User: The target is protein TusC from Yersinia pestis.

Target sequence: MARKRIAFIFTQGPHGSSAGREGLDALLATSALSEDIGVFFISDGVLQLLPQQQPEKILARNYIATFGVLPLYDVENCYLCERSLQQRGLSKMADWILDVTVLSPADLRRELGTYDVVLTF

Starting nanobody, numbered sequentially along its chain: EVQLVESGGGLVQPGGSLTLSCAASGSISSIFLMAWYRQAPGKKRELVAGILGNDFPHYMDSVKGRFTISRDNAKNSVYLQMNSLRAEDTAVYYCAALERGGRRRARGVSYWGQGTLVTVSS

Predicted complex (target, then binder):
């Protein structure tokens, strides 16, 4: 039985926009249908995977969307754009909230090419 | 190795409450996410609720507002408080733990408990 391969691309950061949360909600809903899912973080989207920097008391009021739940849904194919990290001064050895594969832009394009449907957020 | 032991299942009337417990033992330092799944007869096992690291709960829409997941780090235990139970909540409930592995990626749950039966029936 052939499954659709569906790519979710996150391009925007976690603050100042609801795109990350909307995309995560769509991703989780799609995972319930047993589709093959790939998750790609590029541009400001790489910021979605940084740990919450909130140990202050006011941050307890805010349950920020976190991609850390993806393993509960058996979503394993998560990719981070190497150039996007370099442009933002971020190490690929950062303490990401997910296990990710860091790919060059060329390798990202190649991997994206294996997907039937691509959704961008 | 990690062992997970569930308890607290039983028979309850609609509208009733139960608290499930899951005690974790063994090499638990690498566990970053604990969760409850359930499987009703003839259905696929489904996620109910999870708790990430330091008390970040996550709930499926079907249980949000009725169930509460919590963790007691001193007892290495996770709990599921189930209120306003409905017949459709009848299932075997499984505790699950997810381990952060170096080169191994999670392909789902790393460790499962044996399950505890919850029956909601008039």
């Amino acid at each position: 039985m052939a499954r659709k391969r569906i790519a979710f691309i996150f391009t925007q950061g976690p603050h100042g926009s609801s795109a990350g949360r909307e995309g995560l909600d769509a991703l989780l809903a799609t995972s319930a249908l047993s589709e093959d899912i790939g998750v790609f973080f590029i541009s400001d989207g790489v910021l979605q995977l940084l740990p919450q920097q909130q140990p202050e008391k006011i941050l307890a009021r805010n349950y920020i969307a976190t991609f850390g739940v993806l393993p509960l849904y058996d979503v394993e194919n998560c990719y981070l754009c190497e150039r996007s990290l370099q442009q933002r001064g971020l190490s690929k050895m950062a303490d990401w909230i997910l296990d990710v594969t860091v790919l060059s832009p060329a390798d990202l394009r190649r991997e994206l090419g294996t997907y039937d449907v691509v959704l961008t957020f | 190795e990690v062992q997970l032991v569930e308890s607290g299942g039983g028979l309850v009337q609609p509208g009733g409450s139960l608290t499930l417990s899951c005690a974790a033992s063994g090499s638990i330092s690498s566990i970053f996410l604990m969760a409850w799944y359930r499987q009703a007869p003839g259905k696929k096992r489904e996620l109910v609720a999870g708790i990430l690291g330091n008390d970040f709960p996550h709930y499926m829409d079907s249980v949000k507002g009725r169930f509460t997941i919590s963790r007691d780090n001193a007892k290495n235990s996770v709990y599921l408080q189930m209120n306003s139970l409905r017949a459709e909540d009848t299932a075997v409930y499984y505790c699950a733990a997810l381990e952060r592995g170096g080169r191994r990626r999670a392909r789902g749950v790393s460790y499962w408990g044996q399950g505890t039966l919850v029956t909601v029936s008039s």

Advisor: All structures and binding outcomes here are computational predictions, not assay results.

User: The first step combines L98W and R107M. The binder's Leu98 rests against target Pro71 and Leu72, while its Arg107 lies against target Glu76 and makes a backbone hydrogen bond to it. Should I expect these edits to boost binding?

Advisor: Yes, a boost is predicted, and this variant becomes the current lead. In CDR3, Trp98 covers the same two target residues, while Met107 only grazes target Pro71, Asp74 and Glu76. The larger ring may bury more nonpolar surface, but the edits come together, so neither can take the credit.

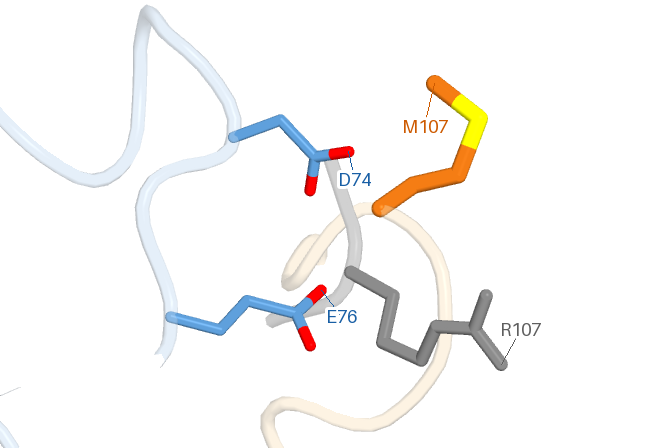
R107M is shown with the old side chain in gray, the new one in orange, and target Asp74 and Glu76 in blue. Throughout, dashed lines are the polar contacts of just the one model drawn; the discussion ignores those that don't recur across predictions.

User: Next come M107R and G108R. The binder's Met107 has only those light contacts, and its Gly108 backbone hydrogen-bonds to target Glu76. Is binding preserved in this variant?

Advisor: Yes, predicted binding is essentially preserved, and the current lead stays. The pose shifts, with Arg107 forming a salt bridge to target Asp99 and Arg108 to both Glu76 and Asp99. Losses elsewhere may offset these, including the bridge from binder Arg100 to target Asp95.

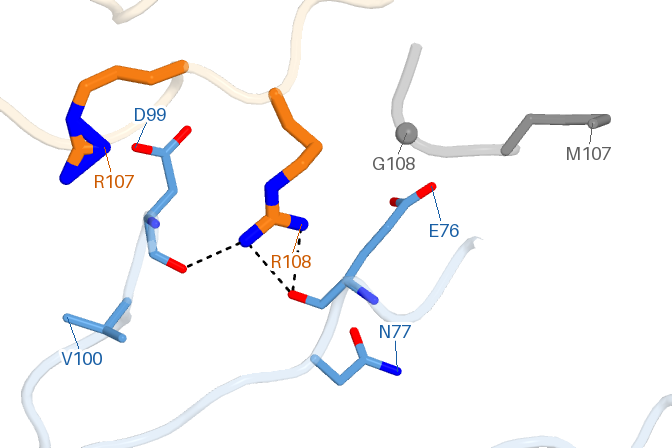
G108R and M107R are shown near target Glu76, Asn77, Asp99 and Val100, with the old binder laid onto the new pose.

User: The binder's Gly101 just brushes target Asp99. Is it true, as my colleague thinks, that G101N binds more poorly than the current lead?

Advisor: No, modelled binding is comparable, and the edit is not kept. Asn101 still only brushes Asp99. The binder's Arg100 trades target Asp95 for Asp99 and its Arg104 gains a salt bridge to Glu76, while its Gly108 loses a hydrogen bond. The loop seems to rearrange its polar contacts without net benefit.

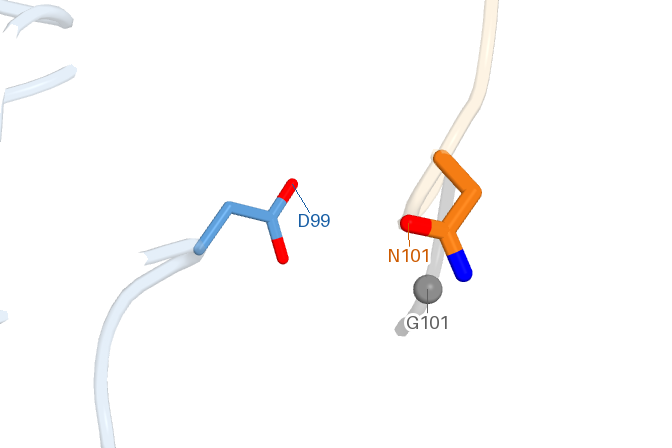
G101N is shown beside target Asp99.

User: The binder's Trp98 sits on target Pro71 and Leu72, and its Arg104 forms a salt bridge with target Asp99. Do W98M and R104Y together undermine what the current lead does well?

Advisor: Yes, predicted binding falls sharply, and both edits are dropped. No reliable pose emerges, so the new contacts cannot be described. Removing a charge pair while altering a nonpolar contact could be responsible, but this step cannot separate the two.

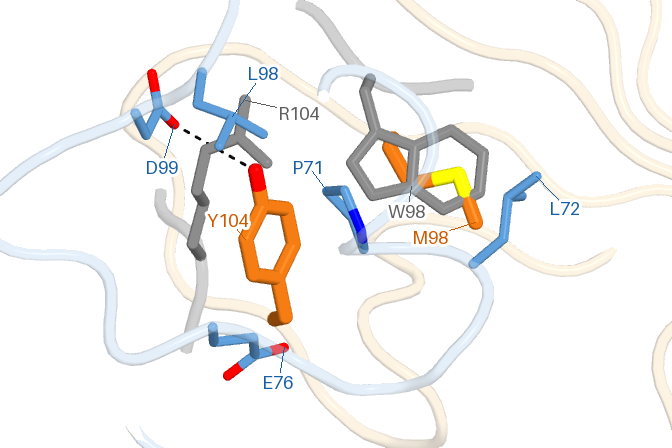
W98M and R104Y are shown with target Pro71, Leu72, Glu76, Leu98 and Asp99.

User: In CDR1, Leu33 also lies against target Pro71 and Leu72. Should I expect L33Q to boost binding?

Advisor: No, expect little change, so Leu33 stays. Gln33 gives up that packing and hydrogen-bonds to the backbone of target Gly68, while the binder's Leu52 and Phe56 gain contacts. These gains plausibly make up for the lost nonpolar contact.

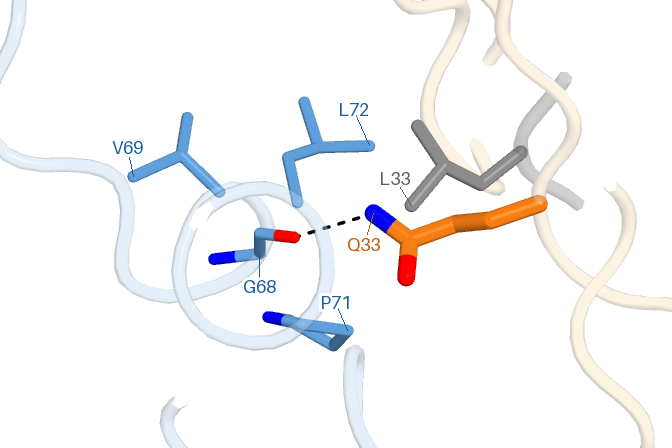
L33Q is shown with target Gly68, Val69, Pro71 and Leu72.

User: The binder's Phe32 hardly reaches target Ile97, and its Met107 skims target Pro71, Asp74 and Glu76. Is binding preserved with F32I and M107K?

Advisor: Yes, it is essentially preserved in the prediction, and neither edit is carried forward. In a shifted pose, Ile32 grazes target Asp99, and Lys107 lies against Glu76 and Asn77, hydrogen-bonding to the latter. The binder's His58 loses its contact with target Leu72 and its Arg100 loses the bridge to Asp95, which may cancel the gains.

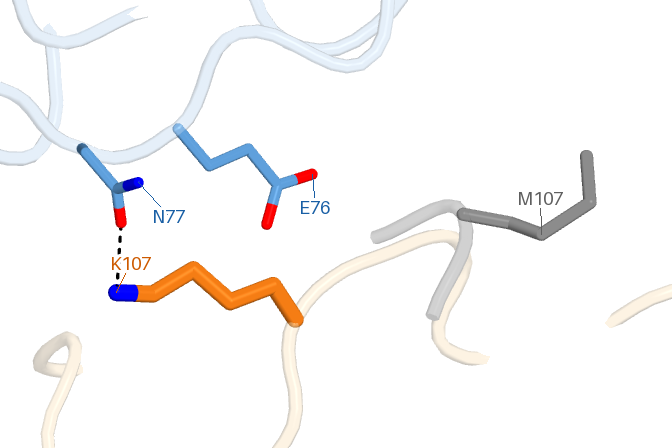
M107K is shown near target Glu76 and Asn77, with the old binder laid onto the new pose.

User: The binder's Ala106 has no consistent contact with the target. My colleague thinks A106H binds more poorly than the current lead. Is that so?

Advisor: No, computed binding is comparable, and Ala106 stays. His106 makes only glancing contact with target Asp99, so this position probably lies too far out to contribute much.

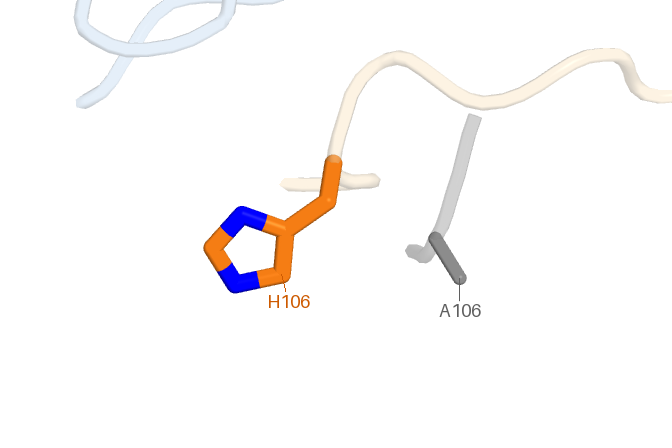
A106H is shown with the old binder laid onto the new pose and no target residue close enough to draw.

User: Does W98V, which removes the binder's large ring from target Pro71 and Leu72, undermine the current lead?

Advisor: No, it is predicted to keep pace, though Trp98 is retained. Val98 reaches only Pro71, while the binder's Ala35 now meets target Leu72. A smaller nonpolar residue appears sufficient, which argues against the ring being essential.

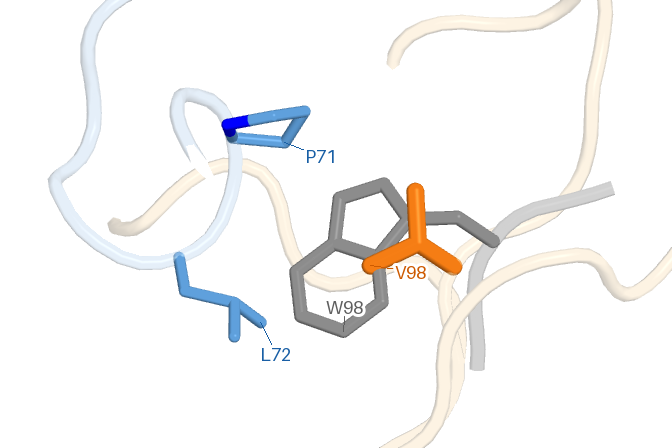
W98V is shown against target Pro71 and Leu72.

User: The binder's Met107 still lightly touches target Pro71, Asp74 and Glu76. Should I expect M107D to boost binding?

Advisor: No, expect no real change, and the current lead stands. Asp107 grazes target Asp74 and Glu76. An acid beside two acids might be repelled, but the contact is probably too loose for that to matter.

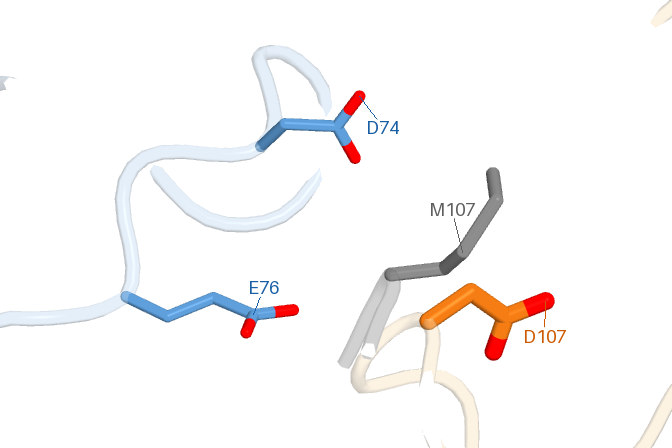
M107D is shown near target Asp74 and Glu76.

User: This step pairs L33I with H58V. The binder's Leu33 contacts target Pro71 and Leu72. Its His58, in CDR2, rests on target Val69, Leu72 and Tyr73 and hydrogen-bonds to that tyrosine. Is binding preserved?

Advisor: No, predicted binding is slightly reduced, and the pair is dropped. The pose shifts, leaving Ile33 with only Pro71 and Val58 with only Leu72. Thinner packing and the lost bond to Tyr73 are likely costs, although neither edit is tested alone.

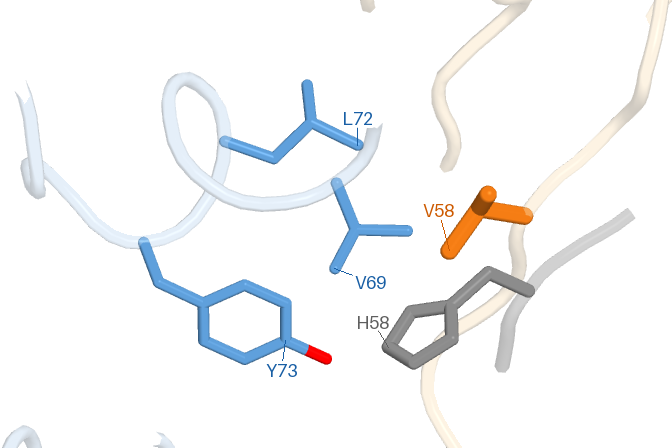
H58V is shown with target Val69, Leu72 and Tyr73.

User: W98I again replaces the binder's tryptophan over target Pro71 and Leu72. Is it true, as my colleague suspects, that this variant binds more poorly?

Advisor: No, binding is predicted to be comparable, and the current lead is unchanged. Like valine, Ile98 keeps Pro71 and lets go of Leu72. The position seems to accept nonpolar side chains of quite different sizes.

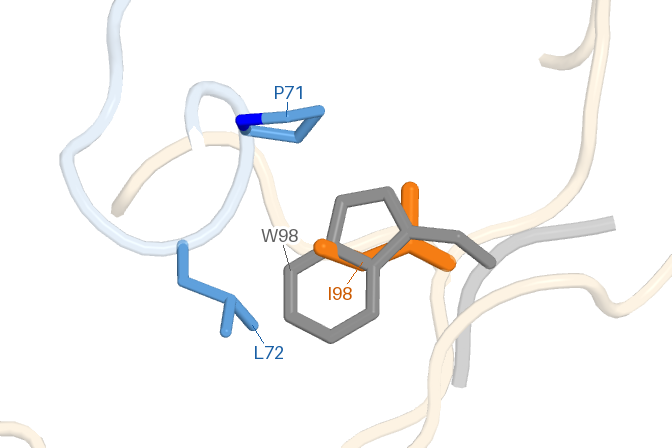
W98I is shown against target Pro71 and Leu72.

User: The binder's Gly108 holds target Glu76 through a backbone hydrogen bond. Does G108K undermine what the current lead does well?

Advisor: No, it builds on it in the prediction, and this variant becomes the current lead. Lys108 lies against Glu76 without forming a salt bridge. The pose shifts, and the binder's Arg105 gains a salt bridge to target Asp95 and a hydrogen bond to the Trp96 backbone, while its Arg103 bonds to the backbone of target Met93. The benefit may come from this reseating of CDR3. Charge alone is a doubtful explanation, since arginine here brings no predicted gain when paired with M107R.

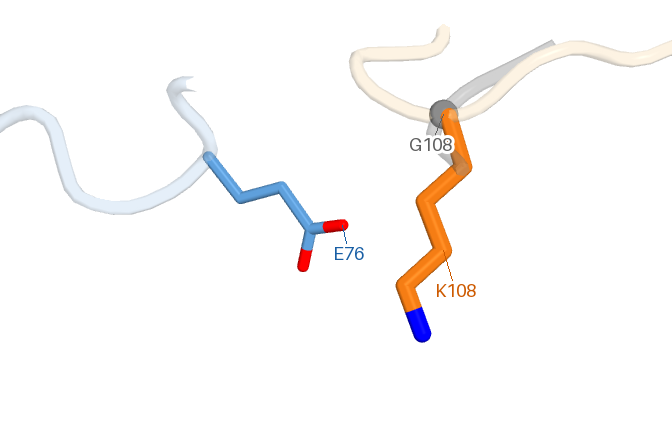
G108K is shown beside target Glu76.

User: In this lead, the binder's Phe32 has no stable target contact. Should I expect F32Y to boost binding?

Advisor: Yes, a boost is predicted, and the edit joins the current lead. Tyr32 adds a hydroxyl but only brushes target Pro71, so the contacts do not explain the improvement.

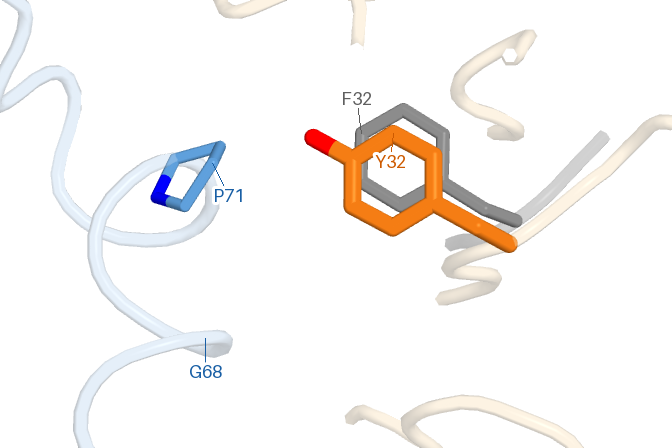
F32Y is shown near target Gly68 and Pro71.

User: The binder's Arg104 presses against target Asp99 and forms a salt bridge with it. Is binding preserved with R104Y alone?

Advisor: Probably not: the prediction leans toward a reduction, so Arg104 stays. Tyr104 only skims target Met93 and Asp99, and the binder's Arg100 loses its bridge to Asp95, although new contacts form elsewhere. A neutral ring cannot replace the charge pair, which may also account for part of the earlier drop alongside W98M.

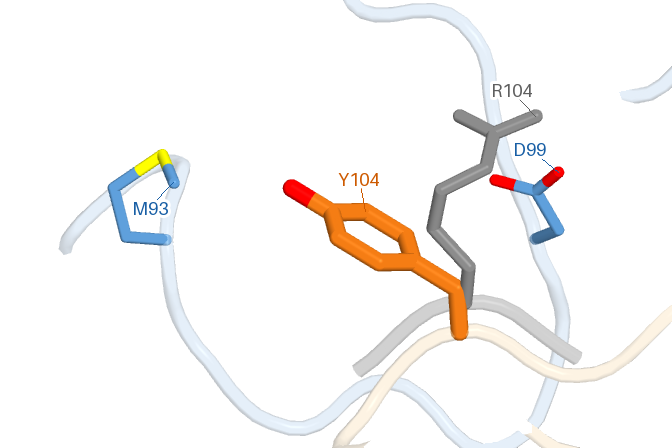
R104Y is shown near target Met93 and Asp99.

User: Which design comes out best overall?

Advisor: The best carries F32Y, L98W, R107M and G108K. It is predicted to bind far better than the starting nanobody, with moderate confidence in the modelled interface.

Its sequence: EVQLVESGGGLVQPGGSLTLSCAASGSISSIYLMAWYRQAPGKKRELVAGILGNDFPHYMDSVKGRFTISRDNAKNSVYLQMNSLRAEDTAVYYCAAWERGGRRRAMKVSYWGQGTLVTVSS

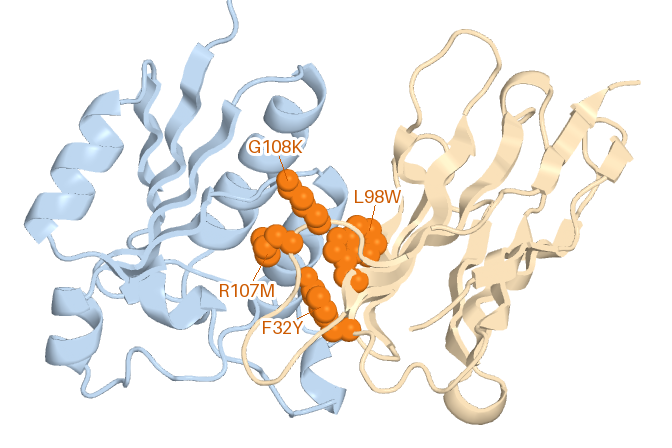
The final complex is shown with the target in pale blue, the binder in pale orange, and side chains that differ from the start as orange spheres.

User: What does this target want from a binder?

Advisor: The predictions favor nonpolar cover over target Pro71, Leu72 and Tyr73, supplied by the binder's Leu33, Leu47, Met60 and Trp98. Its His58 adds packing and a hydrogen bond to Tyr73, and its Tyr37 bonds to the Leu72 backbone. Nearby, binder Leu52 and Phe56 rest on target Ala65. Of these binder positions, only 33, 58 and 98 are varied: 98 tolerates valine or isoleucine, and 33 tolerates glutamine.

They also favor a positively charged CDR3 facing the target's acidic loops, with Arg100 and Arg105 at target Asp95, Arg104 at Asp99, and Lys108 against Glu76. Tyrosine is preferred to phenylalanine at binder position 32, for reasons that remain unclear. Binder Met107 ends up well packed, though that position tolerates either charge in an earlier lead.

The predictions argue against changing the binder's Leu33 and His58 together to isoleucine and valine, and probably against replacing its Arg104 with tyrosine, an edit that fares far worse when paired with W98M. Avoid judging an edit by its new salt bridges alone, because contacts gained in one place often come with losses in another.